# Designing a minibinder against a nucleotidyltransferase domain-containing protein

The target was a nucleotidyltransferase domain-containing protein.

Target sequence: MEELSSLNIDNKTKNDITNIVEELRQYPYVHAVILFGSYAKGRIKPISDIDICVITDKDITFEQKVAIVGLASDKLDISIFGELPLPIQFRVFREGKILFNRDWLTLHRIRIETVREYLDFLPIIERYINREFPKNHHDPIRQSKDH

Starting binder: SREEKEEALEKIKELAKEIENMSIEEILDGLDELFDMADELDPEDRELRDKIKELMAMFEEYLEKKEEEERQ

Folding the sequences together gives this model.
């Protein structure tokens, strides 16, 4: 897996990620697997986590969701793209490394759609984020509101 | 900034002129540049936002055209 081999991560973690990707590619409802977060940027810090985002069909069953997220471990978080907030979806494409892609055109259509939606709602999203996180701190973990 | 907006608008003009002759790889590189512009976009800059969206729509059209050519 060329994208994974270029990253600055240890061989045991590379093997874990490789095994997850090989399982996910067997699921016909999985379109792409994207590594994001600190590992995708080539930075590994003591508190870094490994984030794997899985792009699926829109209407997968509960059992299919469990099969995907059940591959997670203490070191590996797995998220389903369609369930992420739009700003996080944008970051996945912005910062992520594609580990598996079933169909290149479908992936880039989803990427383009994500950017267009992001641009359409950017002023609204920024106003909402500022209410939830009134400082310049933009963090997936929610903070208390200051209402 | 004003300078960053002017540079982005000039890059958009360049990409729009060349899109018909771009390879798939070049179109994908151009999408990466548009993505960079979207990430740095001032939310209040409607002109630049609309230009980015317009060019992304053109890039999607040309990706579909190139995919059809590969299917033969």
């Amino acid at each position: 897996m060329e994208e994974l081999s270029s990253l600055n991560i240890d061989n045991k973690t590379k093997n874990d990620i490789t095994n997850i990707v090989e399982e996910l590619r067997q699921y016909p409802y999985v379109h792409a697997v994207i590594l994001f977060g600190s590992y995708a940027k080539g930075r590994i810090k003591p508190i870094s986590d490994i984030d794997i985002c899985v792009i699926t069909d829109k209407d997968i069953t509960f059992e299919q969701k469990v099969a995907i997220v059940g591959l997670a471990s203490d070191k590996l978080d797995i998220s389903i793209f369609g369930e992420l907030p739009l700003p996080i979806q944008f970051r996945v494409f912005r910062e992520g490394k594609i580990l598996f892609n079933r169909d290149w055109l479908t992936l880039h259509r989803i990427r383009i759609e994500t950017v267009r939606e992001y641009l359409d709602f950017l002023p609204i999203i920024e106003r909402y984020i500022n209410r939830e996180f009134p400082k310049n701190h933009h963090d997936p973990i929610r903070q208390s509101k200051d209402h | 900034s004003r300078e960053e907006k002017e540079e982005a608008l000039e890059k958009i003009k360049e990409l729009a002129k060349e899109i018909e002759n771009m390879s798939i790889e070049e179109i994908l590189d151009g999408l990466d540049e548009l993505f960079d512009m979207a990430d740095e976009l001032d939310p209040e800059d409607r002109e630049l936002r609309d230009k980015i969206k317009e060019l992304m729509a053109m890039f999607e059209e040309y990706l579909e055209k190139k995919e059809e050519e590969e299917r033969q």

None of these binders was made or assayed, so all structures and binding effects are predictions.

## Mutant 1

The binder replacements L31V, F35Y, A38W and L63M were strongly disfavored by the calculation, relative to the starting design. Binder F35 had lain among the target's F90, F93, R94, R111 and V115, with A38 a helical turn away. Enlarging both may have crowded this patch, but the mutant could not be placed reliably. The starting design remained the current lead.

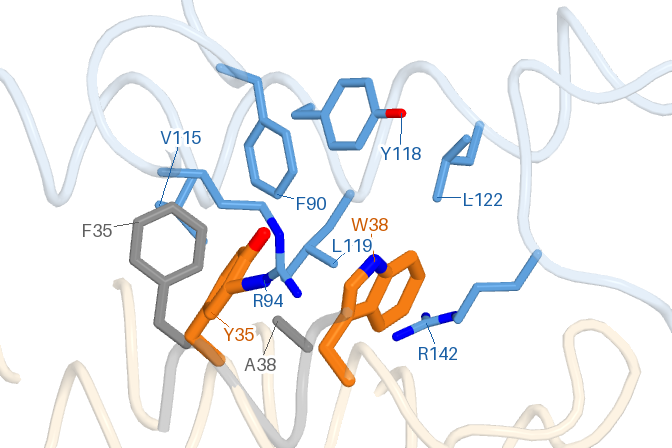
F35Y and A38W near target F90, R94, V115 and L119, with old side chains gray, new ones orange and target residues blue. Throughout, dashed lines are the polar contacts of just the one model drawn; the text counts only contacts that most of the models share.

## Mutant 2

With I24V, L28Q, D32T and L63W, the binder was predicted to bind far more weakly. Its D32 had formed a salt bridge with target R111, which neutral threonine cannot do, and its I24 and L63 had both touched target W104. No dependable complex emerged, so lost charge and added bulk were only possible causes.

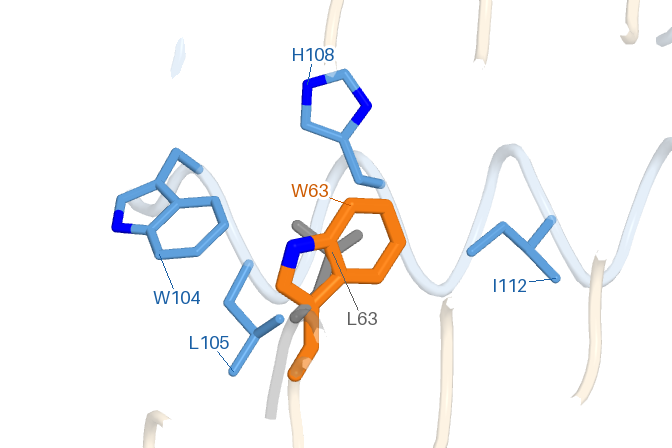
L63W, overlaid on the earlier pose, near target W104, L105, H108 and I112.

## Mutant 3

L31Q, F35W, E60V and L63I were computed to be highly unfavorable. Binder L31 and E60 had both rested against target I112. A polar amide at 31 plausibly suited that hydrophobic partner poorly, and tryptophan may have overfilled the site at 35, though the new arrangement was uncertain.

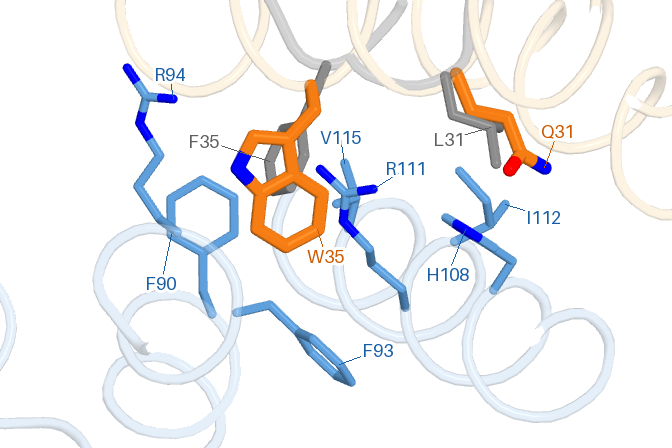
F35W and L31Q among target F90, F93, R111, I112 and V115.

## Mutant 4

The combination L28F, F35Q and A38I was about level with the current lead by the score, and was not kept. Binder Q35 lost contact with target F93 but hydrogen-bonded to R111 and the F90 backbone. The larger F28 additionally reached target I98 and W104, and I38 reached target Y118. These gains may have offset the loss of the ring at 35.

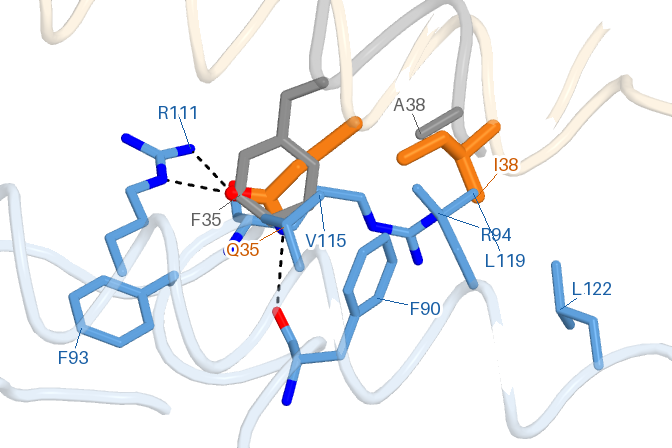
F35Q and A38I beside target F90, R94, R111, V115 and L119.

## Mutant 5

The calculation heavily disfavored P43L, E60W, L63F and E67L. The binder's loop proline had met target L122 and E126, while the other three residues had lain along target W104, L105 and I112. The binding mode was unresolved, but greater hydrophobicity evidently did not guarantee a better predicted fit.

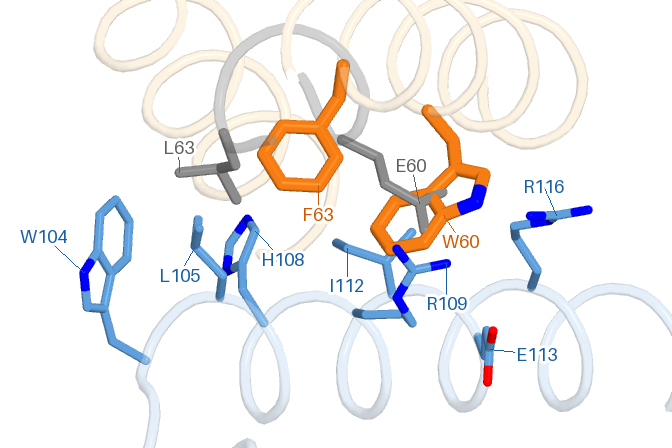
E60W and L63F near target W104, L105, R109, I112 and R116.

## Mutant 6

A mutant carrying L31F, D32N and D39N was far inferior by the score. Binder N32 made a hydrogen bond to target R111 in place of a salt bridge, and N39 merely touched target R94, which also lost its bridge to binder D36. Binder F31 still met target I112. Because asparagine resembles aspartate in shape, lost charge was a likely cause, although the added ring could also have mattered.

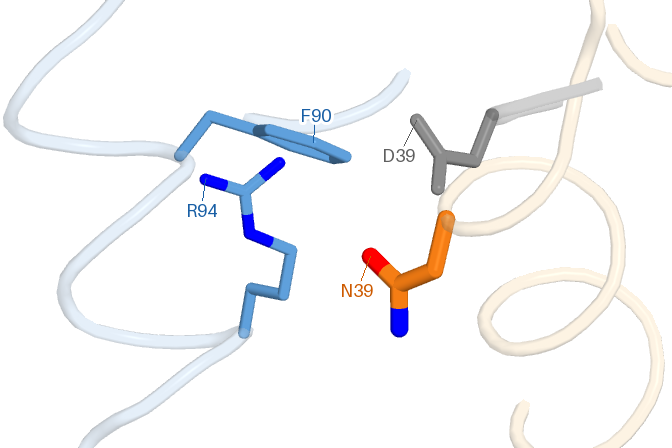
D39N beside target F90 and R94.

## Mutant 7

L28K, P43F, L63I and E67P gave a binder predicted to bind much more weakly. Binder F43 kept proline's partners, target L122 and E126, and I63 shifted from target W104 to L105. Position 67 let go of both W104 and L105, and the bridge from binder D36 to target R94 vanished. Proline lacks a backbone amide hydrogen and may have disturbed the binder's third helix.

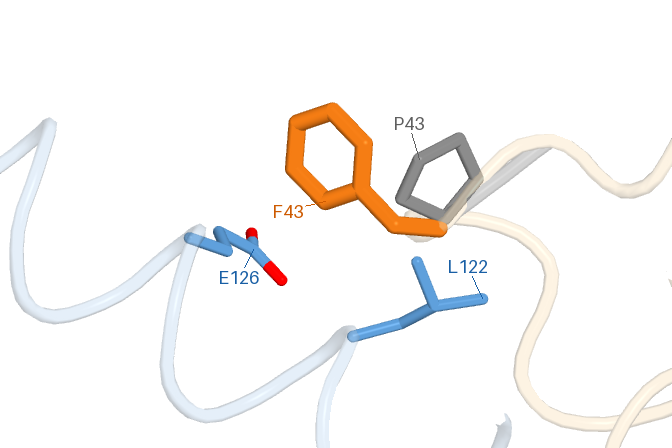
P43F near target L122 and E126, with the old binder overlaid on the new pose.

## Mutant 8

Together, D39V, L41K and E60F were computed to be very unfavorable. Valine removed the charge that had paired with target R94, and lysine put a charge where leucine had grazed target L119 and L122. Either could have hurt, but there was no trustworthy structure to consult.

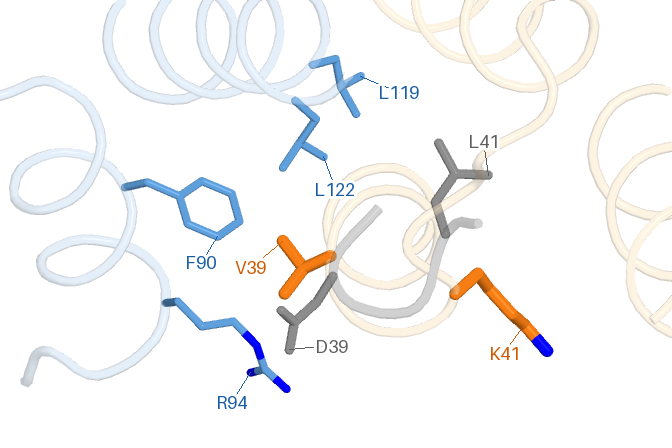
D39V and L41K near target F90, R94, L119 and L122.

## Mutant 9

By the score, I24L, D39Q, E60V and E64F made a greatly inferior design. Binder D39 and E64 had formed salt bridges with target R94 and R109, respectively. The new contacts were uncertain, though removing acids probably reduced attraction to this arginine-rich face.

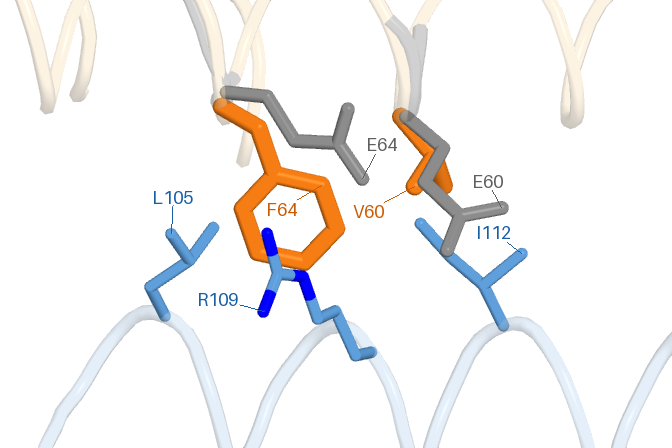
E64F and E60V, superimposed on the earlier pose, near target L105, R109 and I112.

## Mutant 10

F35L, A38R, I52R and E70H were sharply disfavored by the calculation. Binder A38 and I52 had both contacted target L119. The mutant found no convincing position, perhaps because arginines are costly to bury against a leucine, especially near the target's own positive charges.

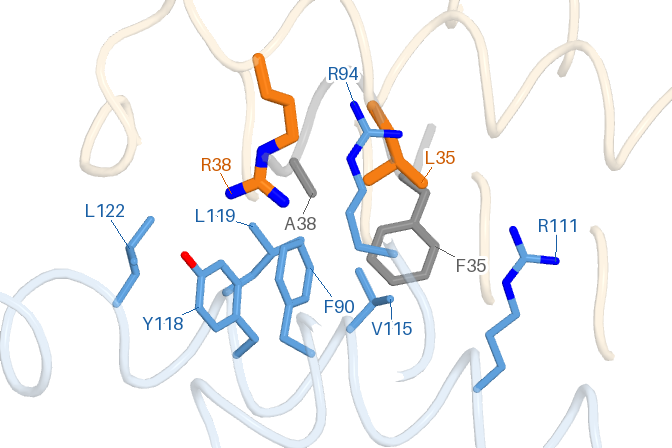
F35L and A38R, laid over the earlier pose, near target F90, R94, V115 and L119.

## Mutant 11

D36E, E44G and A57S were favored by the calculation, and this mutant became the current lead. Binder E36 leaned on target R94 without the former salt bridge. Two previously unengaged positions gained hydrogen bonds: the G44 backbone to target E126, and S57 to target R116. Removing E44 may also have eased repulsion from target E126, but no single replacement could be credited.

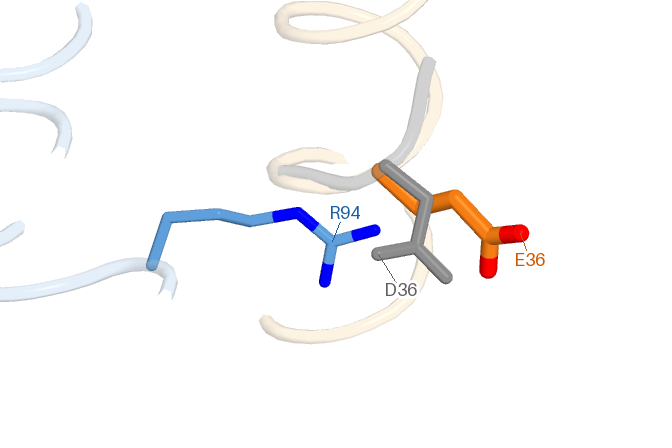
D36E beside target R94.

## Mutant 12

Adding I24V, L28I, K53Q and E64D produced a binder predicted to bind more tightly, and all four were carried forward. Binder V24 and I28 kept target W104 and H108 as partners, D64 preserved the bridge to target R109, and Q53 exchanged a salt bridge with target D120 for a hydrogen bond. Elsewhere, binder M56 gained contact with target R116 while S57 lost its bond to it. These mixed shifts did not clearly explain the gain.

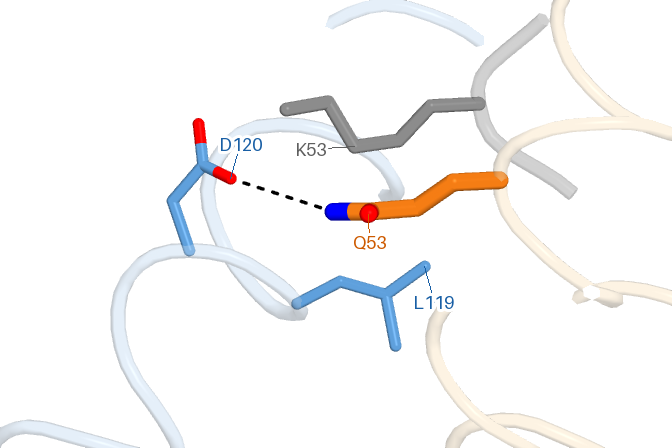
K53Q beside target L119 and D120.

## Mutant 13

S1A, E3G, V24I and D45Y were much inferior to the current lead by the score. Only position 24 had steadily touched the target, at W104, and isoleucine had been accommodated there before. The old contacts did not explain the result, and new ones could not be established.

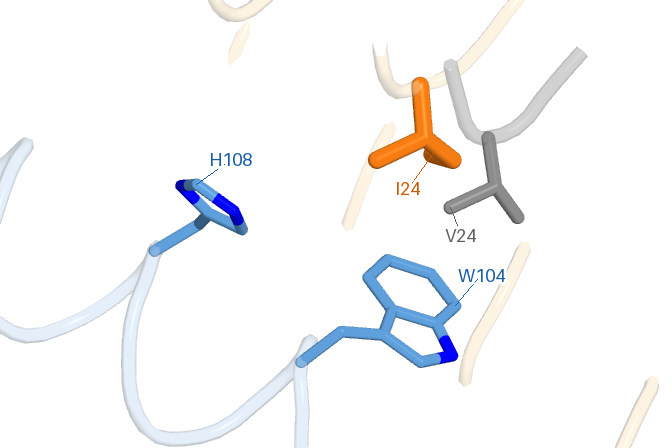
V24I near target W104 and H108.

## Mutant 14

The set S1N, E36N, D39F and R49Y was computed to be strongly unfavorable. In the current lead, D39 bridged to both target R91 and R94, E36 touched R94, and R49 lay against target L119 and P123. Removing both acids probably weakened the attraction, although the complex was too uncertain to confirm this.

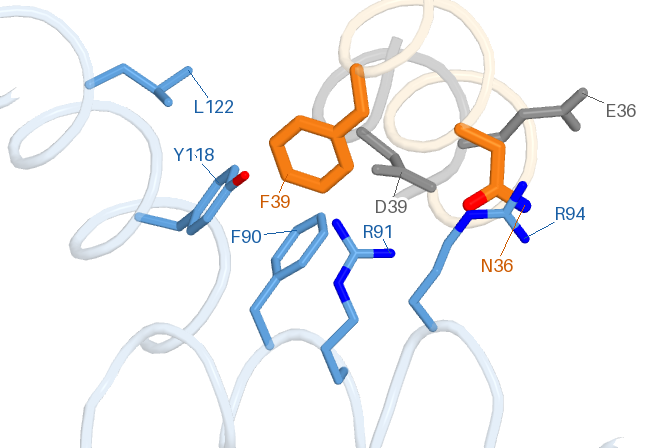
D39F and E36N, overlaid on the earlier pose, near target F90, R91 and R94.

## Mutant 15

With I12V, G30A, L34I and E40N, the design was superior by the score and became the current lead. Binder I34 reached target V115, a hydrophobic contact that leucine had not held, and Q53 gained hydrogen bonds to target R116. The other three positions stayed off the target. Alanine at 30 may have steadied its helix, as it suits helices better than glycine does.

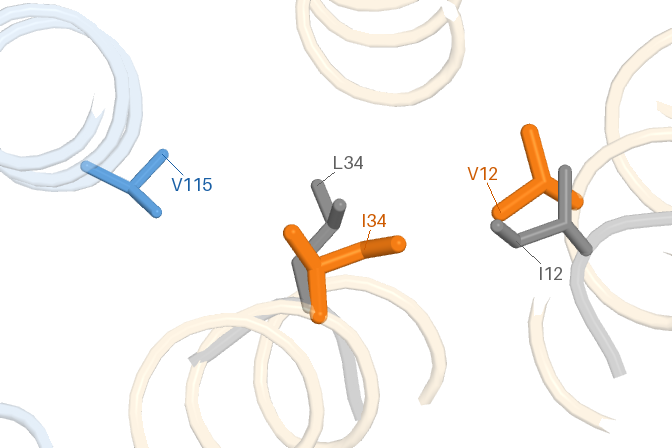
L34I and I12V, shown with target V115.

## Mutant 16

For F35Q, F59W and K66M, the prediction was much weaker binding. Binder Q35 kept most of the ring's neighbors and hydrogen-bonded to target R111. However, W59 only brushed target I112, where phenylalanine had sat closely, and M66 lost target W104. Since F35Q had been tolerated in mutant 4, the other replacements or the different surroundings may have been responsible.

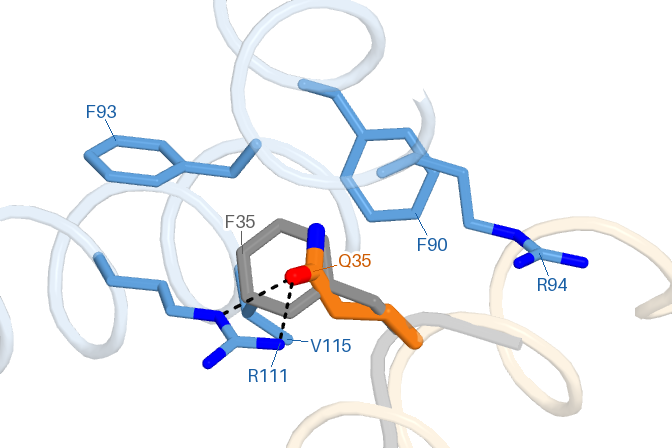
F35Q among target F90, F93, R94, R111 and V115.

## Mutant 17

The calculation strongly disfavored D39N, L41H, Q53R and F59L. Binder Q53 had hydrogen-bonded to target R116 and D120, and D39 had paired with target R91 and R94. No reliable geometry emerged, but losing an acid and adding a bulky base plausibly disrupted these polar contacts.

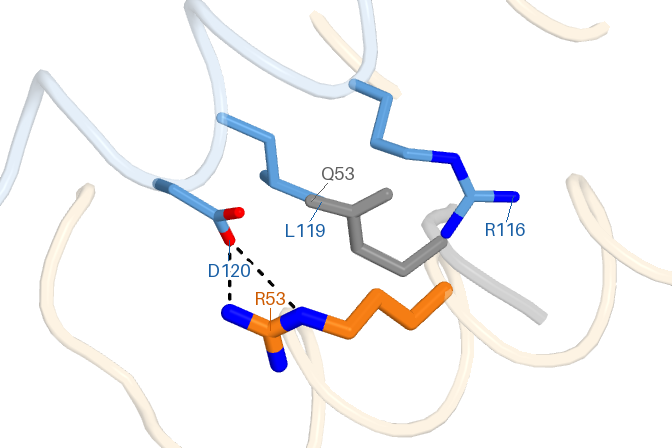
Q53R near target R116, L119 and D120.

## Mutant 18

S1D, L31G, G44H and E60D were computed to be markedly unfavorable. Binder L31 had nestled against target R111 and I112, whereas glycine hardly reached the target. The shorter D60 kept its salt bridge to target R116 but lost I112, and binder Q53 detached from R116. Retaining the charge apparently could not make up for lost packing.

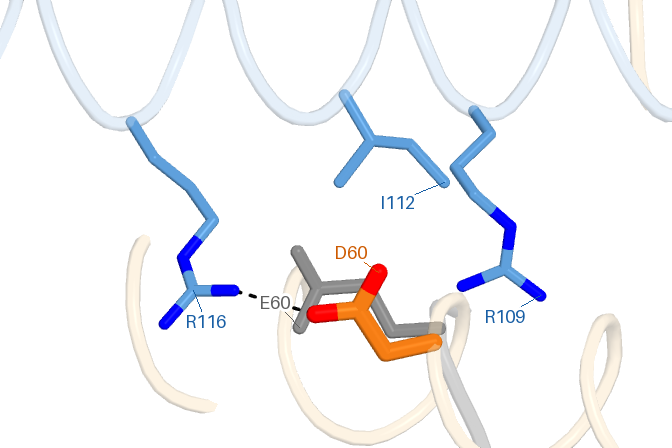
E60D near target R109, I112 and R116.

## What the target wants from a binder

Mutant 15 was the best design, far superior to the start by the score. It carried I12V, I24V, L28I, G30A, L34I, D36E, E40N, E44G, K53Q, A57S and E64D.

Final binder: SREEKEEALEKVKELAKEIENMSVEEIIDALDEIFEMADNLDPGDRELRDKIQELMSMFEEYLDKKEEEERQ

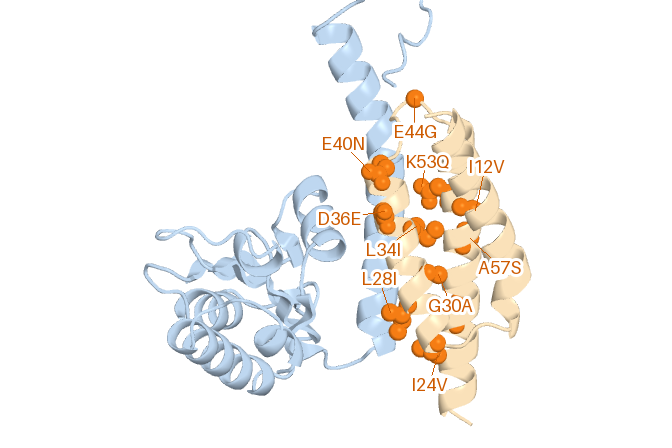
The final complex, with the target pale blue, the binder pale orange and side chains changed from the start as orange spheres.

The predictions favored two binder helices presenting a closely fitted hydrophobic center. Binder F35 occupied the patch around target F90, F93 and V115, with I34 also on V115. Binder L31, M56, F59 and L63 covered target I112, V24 and L63 met target W104, and I52 met target L119.

Around this center, they favored acids facing the target's arginines: binder D32 with R111, D39 with R91 and R94, E60 with R116, and D64 and E67 with R109. Neutral hydrogen-bonding side chains at binder positions 53 and 57 suited target R116.

Every mutant that altered binder L31, D32, D39, E60 or L63 was strongly disfavored, although replacements always came in groups, so individual blame remained an inference. On that evidence, the predictions favored keeping those residues and making modest changes nearby, while avoiding lost acids at those sites, new charges against hydrophobic patches, tryptophans in the interface and proline within a contact helix.